The starting design is a 94-residue minibinder that rests two of its helices against a MarR family transcriptional regulator from Bacteria candidate phyla. All structures and outcomes here come from computation, and none from experiment.

Target sequence: MDAPYQLIGQFLREHPDVFCVDCLAKAIEASPSQVSMATQRLLAGEAAFAARLDICSRCARRRMVIRAAA

Starting design: SLKLEQRLFKAFLRVWAKIIERNFPDEEDVEEVERAIEKIINNLGGIEEAIEELRKIKERVKNEELRDFIELLIQDIENFIEFEKEEEEEEQLQ

Modelled complex:
Amino acid sequence: MDAPYQLIGQFLREHPDVFCVDCLAKAIEASPSQVSMATQRLLAGEAAFAARLDICSRCARRRMVIRAAA
Amino acid sequence: SLKLEQRLFKAFLRVWAKIIERNFPDEEDVEEVERAIEKIINNLGGIEEAIEELRKIKERVKNEELRDFIELLIQDIENFIEFEKEEEEEEQLQ
Repeated sequence: MDAPYQLIGQFLREHPDVFCVDCLAKAIEASPSQVSMATQRLLAGEAAFAARLDICSRCARRRMVIRAAA
Repeated sequence: SLKLEQRLFKAFLRVWAKIIERNFPDEEDVEEVERAIEKIINNLGGIEEAIEELRKIKERVKNEELRDFIELLIQDIENFIEFEKEEEEEEQLQ
């Protein structure tokens, strides 16, 4: 459980783009349910990550996306 | 215990409500979506009923973009339900 949020956090810090849950799940090879909770945990942290509606950098669809805060 | 994850999910639903309100300020259906979200926040036991309300709203919403966002919201809620189910199954195996 905790491993996905660490991997996602590292991935987002290394890739300063915006990603939806489905594309993160593919990148980390984890289920959407696990990735969704992991991203919620990251967003609850101290302003290190942010969510908004935007075009996902990988699938090019308008999604709820997450990125490392710049 | 899933109390942390439930708290995180409720906070995330508040983010959803804020984003929808800001992106669709003139849509009358937004109030019904926000009401369904609030039902989940106030009572996770009613989450399946609230999903059904959201599906009905989605079917009648004329704004295609809002309809798409309601579908994305439903998917995030379903991801949480699946997460809880997976965690309960894992605990039973231990």

Along the binder's helix 1, Glu5, Leu8 and Phe12 lie against the target helix bearing Met37, Gln40, Arg41 and Leu43, while Trp16, Ile19 and Asn23 reach the strands around Leu53 and Met64. The binder's helix 4 runs from the target's Arg62 and Arg63 to its Ser33 and Gln34. The starting design is the first running best.

## Variant 1: F83L

Under F83L, the interface is predicted to become much weaker. Phe83, on helix 4, lies against the target's Met1, Ser33, Gln34 and Met37. With leucine, no reliable binding pose emerges, suggesting that a smaller hydrophobic group cannot replace the broad ring.

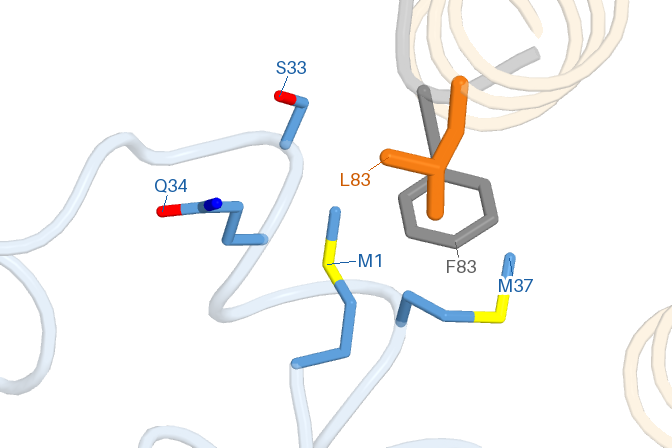
F83L by target Met1, Ser33, Gln34 and Met37, with the old side chain gray, the new one orange and target residues blue. Here and below, any dashes link polar atoms that lie close in one sampled model; the text follows the consensus of the predictions, so the two can differ.

## Variant 2: E90K

If E90K is applied, predicted binding goes up. Glu90, late in helix 4, has no lasting target contact, and lysine only grazes the target's Gln34. So faint a contact hardly explains the gain. E90K is carried forward into the running best.

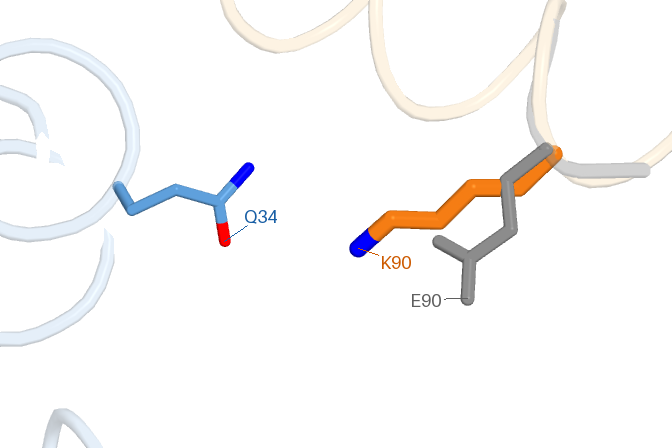
E90K near target Gln34.

## Variant 3: E5D

When introduced into the running best, E5D impairs modelled binding. Both glutamate and the shorter aspartate rest on the target's Met37 from helix 1, so the contacts leave the decline unexplained.

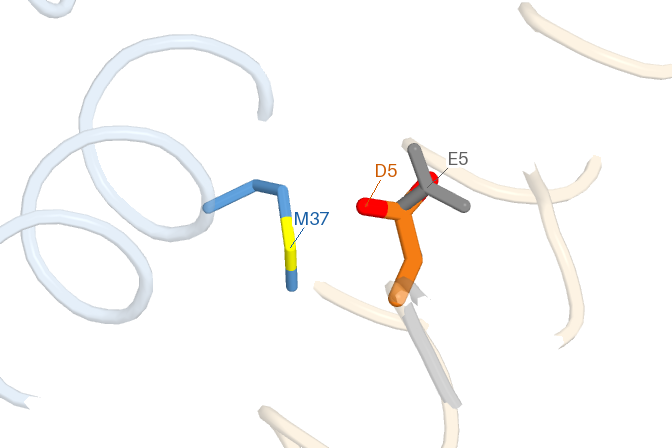
E5D near target Met37.

## Variant 4: I19K

Introducing I19K sharply lowers predicted affinity. Ile19, on helix 1, sits against the target's Arg52, Leu53 and Met64. Lysine keeps no stable contact, and the binder adopts another pose. This largely greasy patch probably resists burying a charge.

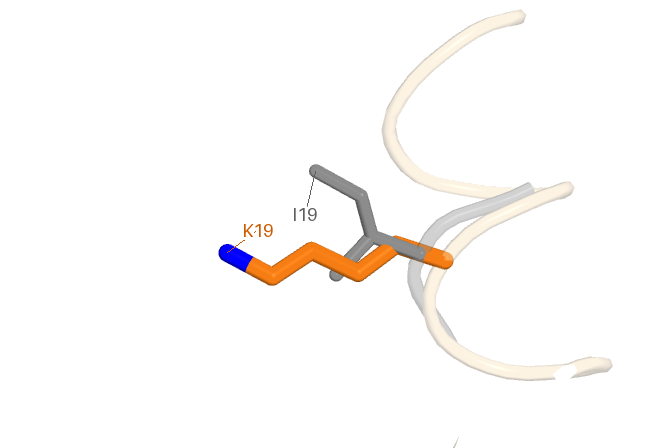
I19K with the old binder laid onto the new pose, and no target residue close enough to draw.

## Variant 5: F12V, L72R, N79Y

Taken together, F12V, L72R and N79Y appear to disfavor modelled binding strongly. Originally, Phe12 covers the target's Gln40 and Leu43, Leu72 meets Arg63, and Asn79 fits against Pro32, Ser33 and Ser36. No dependable pose remains. Lost ring surface, charge repulsion and crowding are all plausible but inseparable causes.

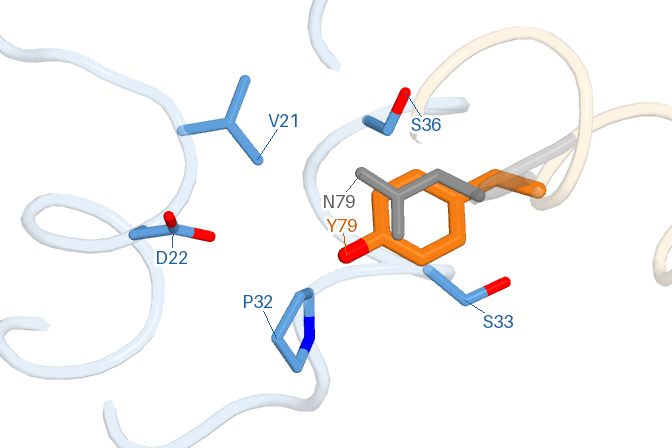
N79Y among target Val21, Asp22, Pro32, Ser33 and Ser36.

## Variant 6: W16Y, G46K, N79F

Under W16Y, G46K and N79F, the computed interface becomes far weaker, with no trustworthy pose. Trp16 had rested on the target's Met64, while Gly46 sits in a loop without sustained target contact. A ring again replaces the compact Asn79, but the other substitutions could equally be responsible.

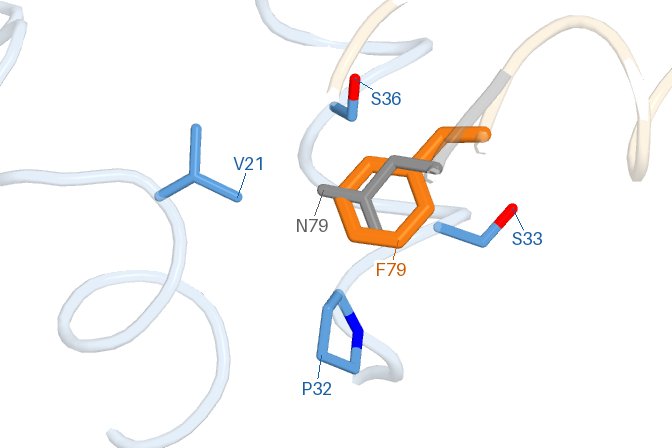
N79F among target Val21, Pro32, Ser33 and Ser36.

## Variant 7: E5L, Q75E, F80M

If E5L, Q75E and F80M are applied, expected binding drops steeply. Glu5 and Phe80 both touch the target's Met37, and Gln75 brushes its Asp22. The variant finds no convincing pose. It may disturb the packing around Met37 or bring like charges together near Asp22.

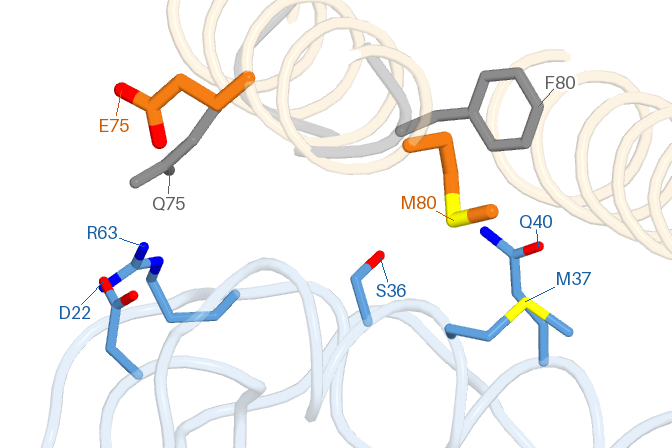
F80M and Q75E with target Asp22, Ser36, Met37, Gln40 and Arg63.

## Variant 8: E65D, F69Y, E86D

Introduced together, E65D, F69Y and E86D severely impair predicted binding. On helix 4, Glu65 forms a salt bridge with the target's Arg62, Phe69 lies on Leu53 and Arg62, and Glu86 hydrogen-bonds to Ser33 and Gln34. Each substitution looks conservative, yet shortening both acids and adding a hydroxyl leaves no reliable pose.

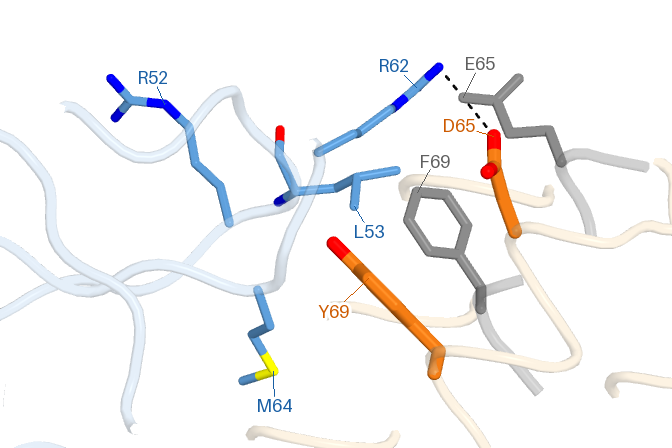
F69Y and E65D with target Arg52, Leu53, Arg62 and Met64.

## Variant 9: F83Q

Introducing F83Q greatly lowers computed affinity. In the running best, Phe83 spans the target's Ser33, Gln34 and Met37, and glutamine yields no credible pose. With both a greasy and a polar replacement faring poorly, the ring's size and flat shape probably matter.

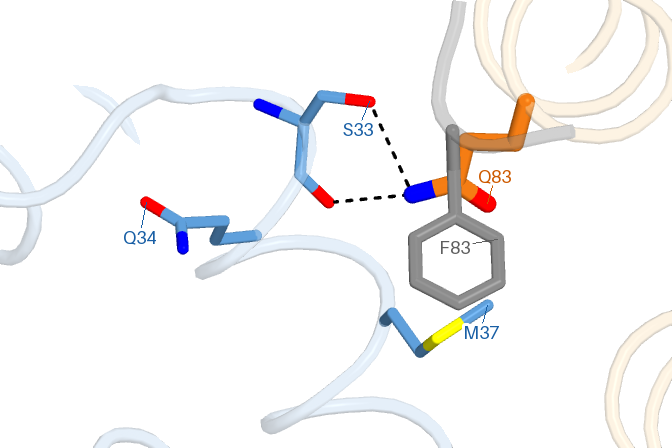
F83Q near target Ser33, Gln34 and Met37.

## Variant 10: E65D

Taken on its own, E65D appears binding-neutral in the model. Aspartate retains the salt bridge to the target's Arg62, whose long, flexible side chain can presumably accommodate either acid. This points to F69Y, E86D or the combination as the trouble in variant 8. The running best keeps Glu65.

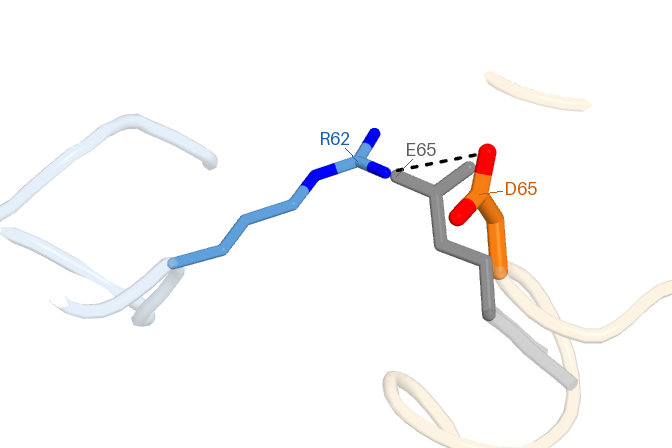
E65D near target Arg62.

## Variant 11: N79T

Under N79T, the predicted interface becomes much weaker. Asn79 nestles against the target's Pro32, Ser33 and Ser36, whereas threonine gives no dependable pose. Since this small replacement fares poorly, as do the variants carrying rings here, the site may need asparagine's particular shape and polarity.

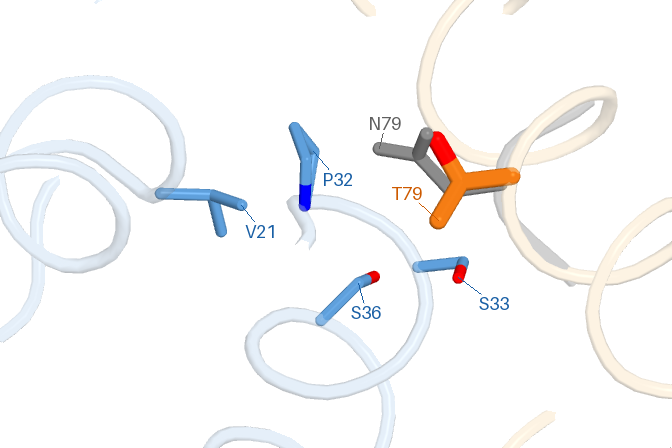
N79T laid onto the earlier design's pose, with target Val21, Pro32, Ser33 and Ser36.

## Variant 12: E87F

If E87F is applied, modelled binding falls steeply. Glu87, on helix 4, only skims the target's Gln34, and phenylalanine finds no lasting partner. The contacts do not account for so large a loss.

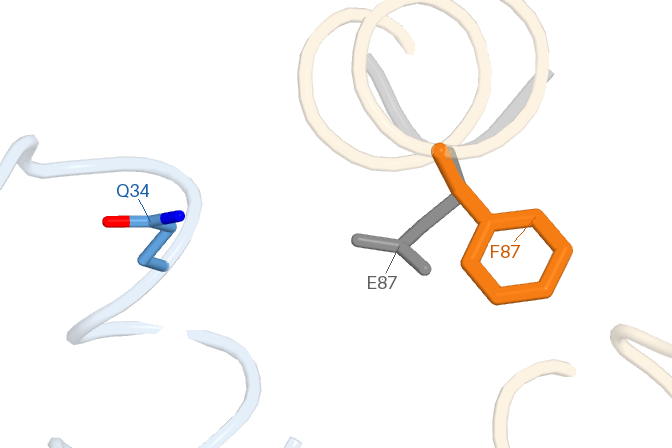
E87F near target Gln34.

## Variant 13: E65R, F69N, D76Y

When introduced together, E65R, F69N and D76Y badly impair predicted binding. Arginine at binder position 65 replaces the salt bridge with a like charge beside the target's Arg62. Asn69 gives up the ring's hold on Leu53 and Arg62 and merely brushes Met64.

Meanwhile, the binder's Tyr76 settles on Val21 and Ser36, where aspartate only grazed Ser36, and its Ile19 gains the target's Ala51. The losses around Arg62 seem to outweigh these additions.

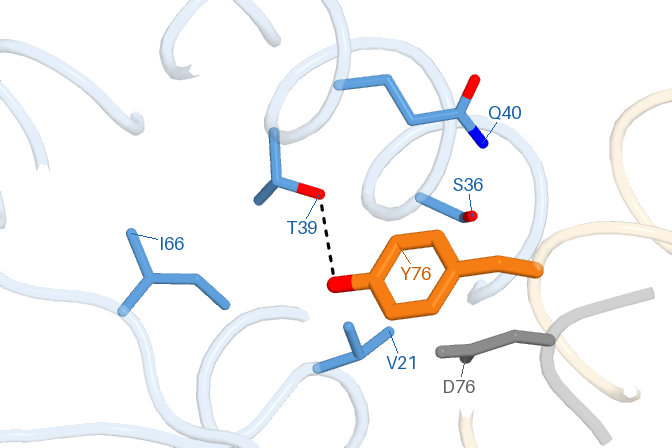
D76Y among target Val21, Ser36, Thr39, Gln40 and Ile66.

## Variant 14: F12I, Q75M, E87G

Introducing F12I, Q75M and E87G sharply lowers expected affinity, and no convincing pose forms. Gln75 and Glu87 had only glancing contacts, with the target's Asp22 and Gln34. Losing the Phe12 ring from Gln40 and Leu43 is a natural suspect, although glycine could also loosen helix 4.

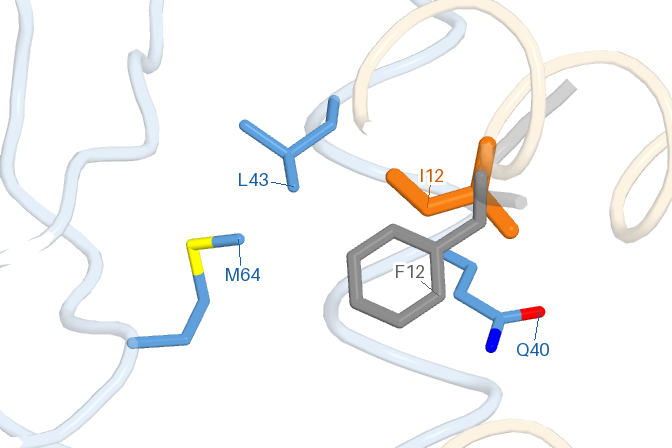
F12I near target Gln40, Leu43 and Met64.

## Variant 15: N23G

Taken on its own, N23G appears to disfavor computed binding strongly. In the running best, Asn23 of helix 1 touches the target's Leu53 and hydrogen-bonds to Arg62. Glycine offers no side chain for either role and may destabilize the helix, which could explain why no reliable pose emerges.

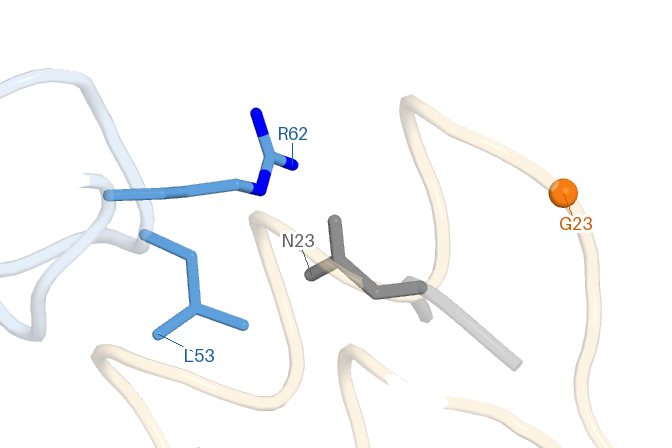
N23G laid onto the earlier design's pose, with target Leu53 and Arg62.

## Variant 16: E5D, V15S, L72S

Under E5D, V15S and L72S, the interface is predicted to become much stronger. Asp5 stays on the target's Met37 and adds a salt bridge to Arg41. Ser72 keeps leucine's contact with Arg63 and adds a hydrogen bond to the Met64 backbone. Binder position 15 has no consistent contact before or after.

Elsewhere, the binder's Ile20 now rests on the target's Leu53, and its Glu65 and Asp68 press against Arg62. The smaller serine at 72 may allow closer seating, but no substitution can take sole credit, and E5D alone was unfavorable. All three join E90K in the running best.

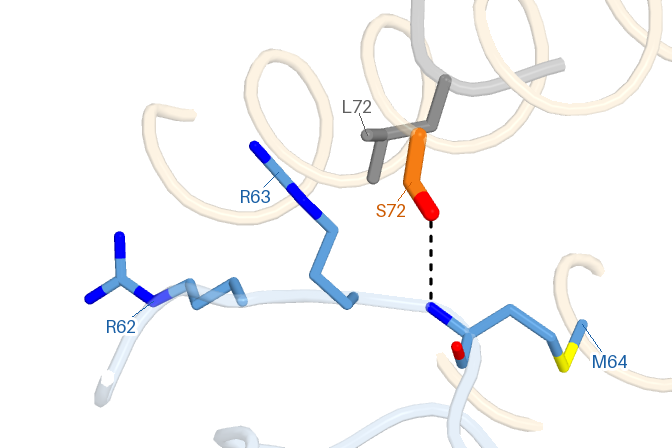
L72S near target Arg62, Arg63 and Met64.

## Variant 17: D5F, F12Q, D68W

If D5F, F12Q and D68W are applied, predicted binding drops sharply, leaving no trustworthy pose. Rings replace the acids that pair with the target's Arg41 and Arg62, while glutamine replaces the ring over Gln40 and Leu43. Any of these losses could contribute.

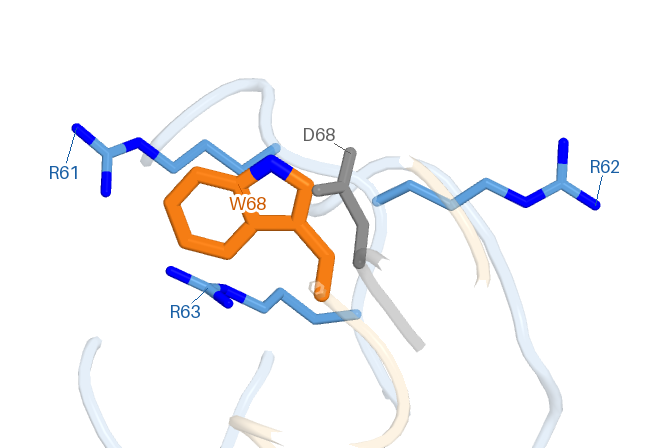
D68W near target Arg61, Arg62 and Arg63.

## Variant 18: F12S

When introduced alone, F12S greatly impairs modelled binding. Serine still touches the target's Gln40 but no longer reaches Leu43. The binder's Trp16 and Ile20 also leave the target's Leu53, and its Asp68 loses packing against Arg62. A new hydrogen bond from binder Asp76 to target Ser36 does not compensate. The Phe12 ring seems to help seat the wider interface.

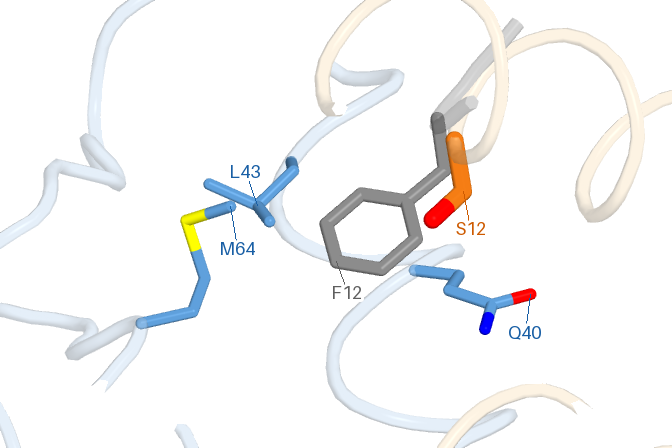
F12S near target Gln40, Leu43 and Met64.

## Variant 19: F9Y

Introducing F9Y lowers predicted affinity by a wide margin. Phe9, on helix 1, lightly touches the target's Met37 and Gln40, and tyrosine grazes only Gln40. Farther away, the binder's Ile20 leaves Leu53, its Asn79 leaves Ser33, and its Glu65 loses the salt bridge to Arg62. The added hydroxyl may shift how the helices sit.

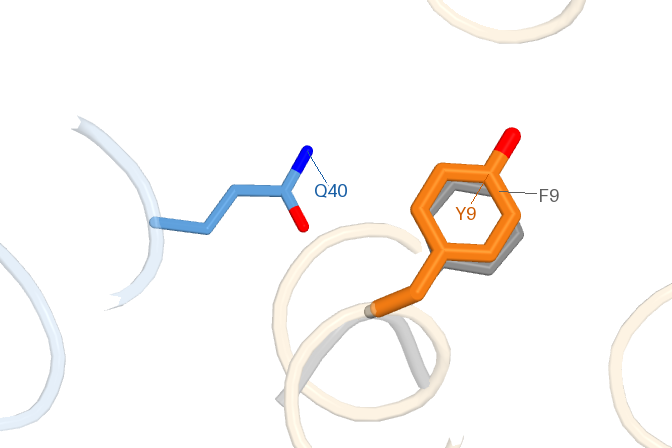
F9Y near target Gln40.

## What the predictions favor

The best design overall is variant 16, carrying E5D, V15S, L72S and E90K. It has a confidently modelled interface and is predicted to bind far better than the starting design.

Final design: SLKLDQRLFKAFLRSWAKIIERNFPDEEDVEEVERAIEKIINNLGGIEEAIEELRKIKERVKNEELRDFIESLIQDIENFIEFEKEEEEKEQLQ

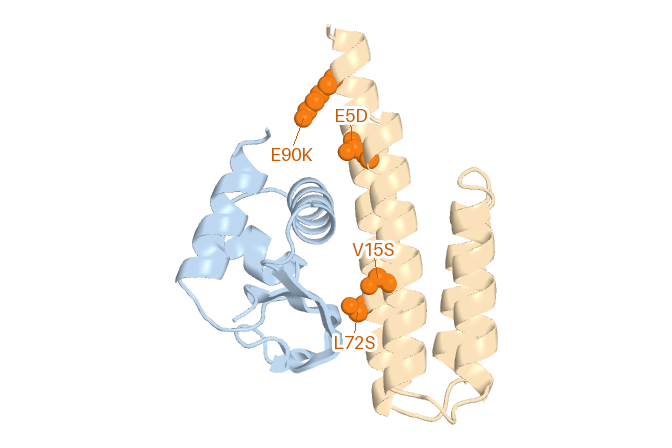
The final complex, with the target pale blue, the binder pale orange and side chains that differ from the start as orange spheres.

The predictions favor phenylalanine at binder positions 12 and 83, covering the target's Gln40 and Leu43 at one site and Ser33, Gln34 and Met37 at the other. The patch around the target's Leu53 and Met64 suits hydrophobic partners such as Trp16, Ile19, Ile20 and Phe69. Asparagine is preferred at binder positions 23 and 79.

Acids at binder positions 65 and 68 complement the target's Arg62, with either length tolerated at 65. The binder's Asp5, facing Arg41, and Ser72, bonding to the Met64 backbone, are supported only together with Ser15. Lysine is favored at 90, for unclear reasons.

The changes to avoid are shrinking the rings at binder positions 12 and 83, putting a charge at 19 and, probably, facing the target's Arg62 with another positive residue. Even lightly contacting positions deserve care, since the predictions reject both tyrosine at 9 and phenylalanine at 87.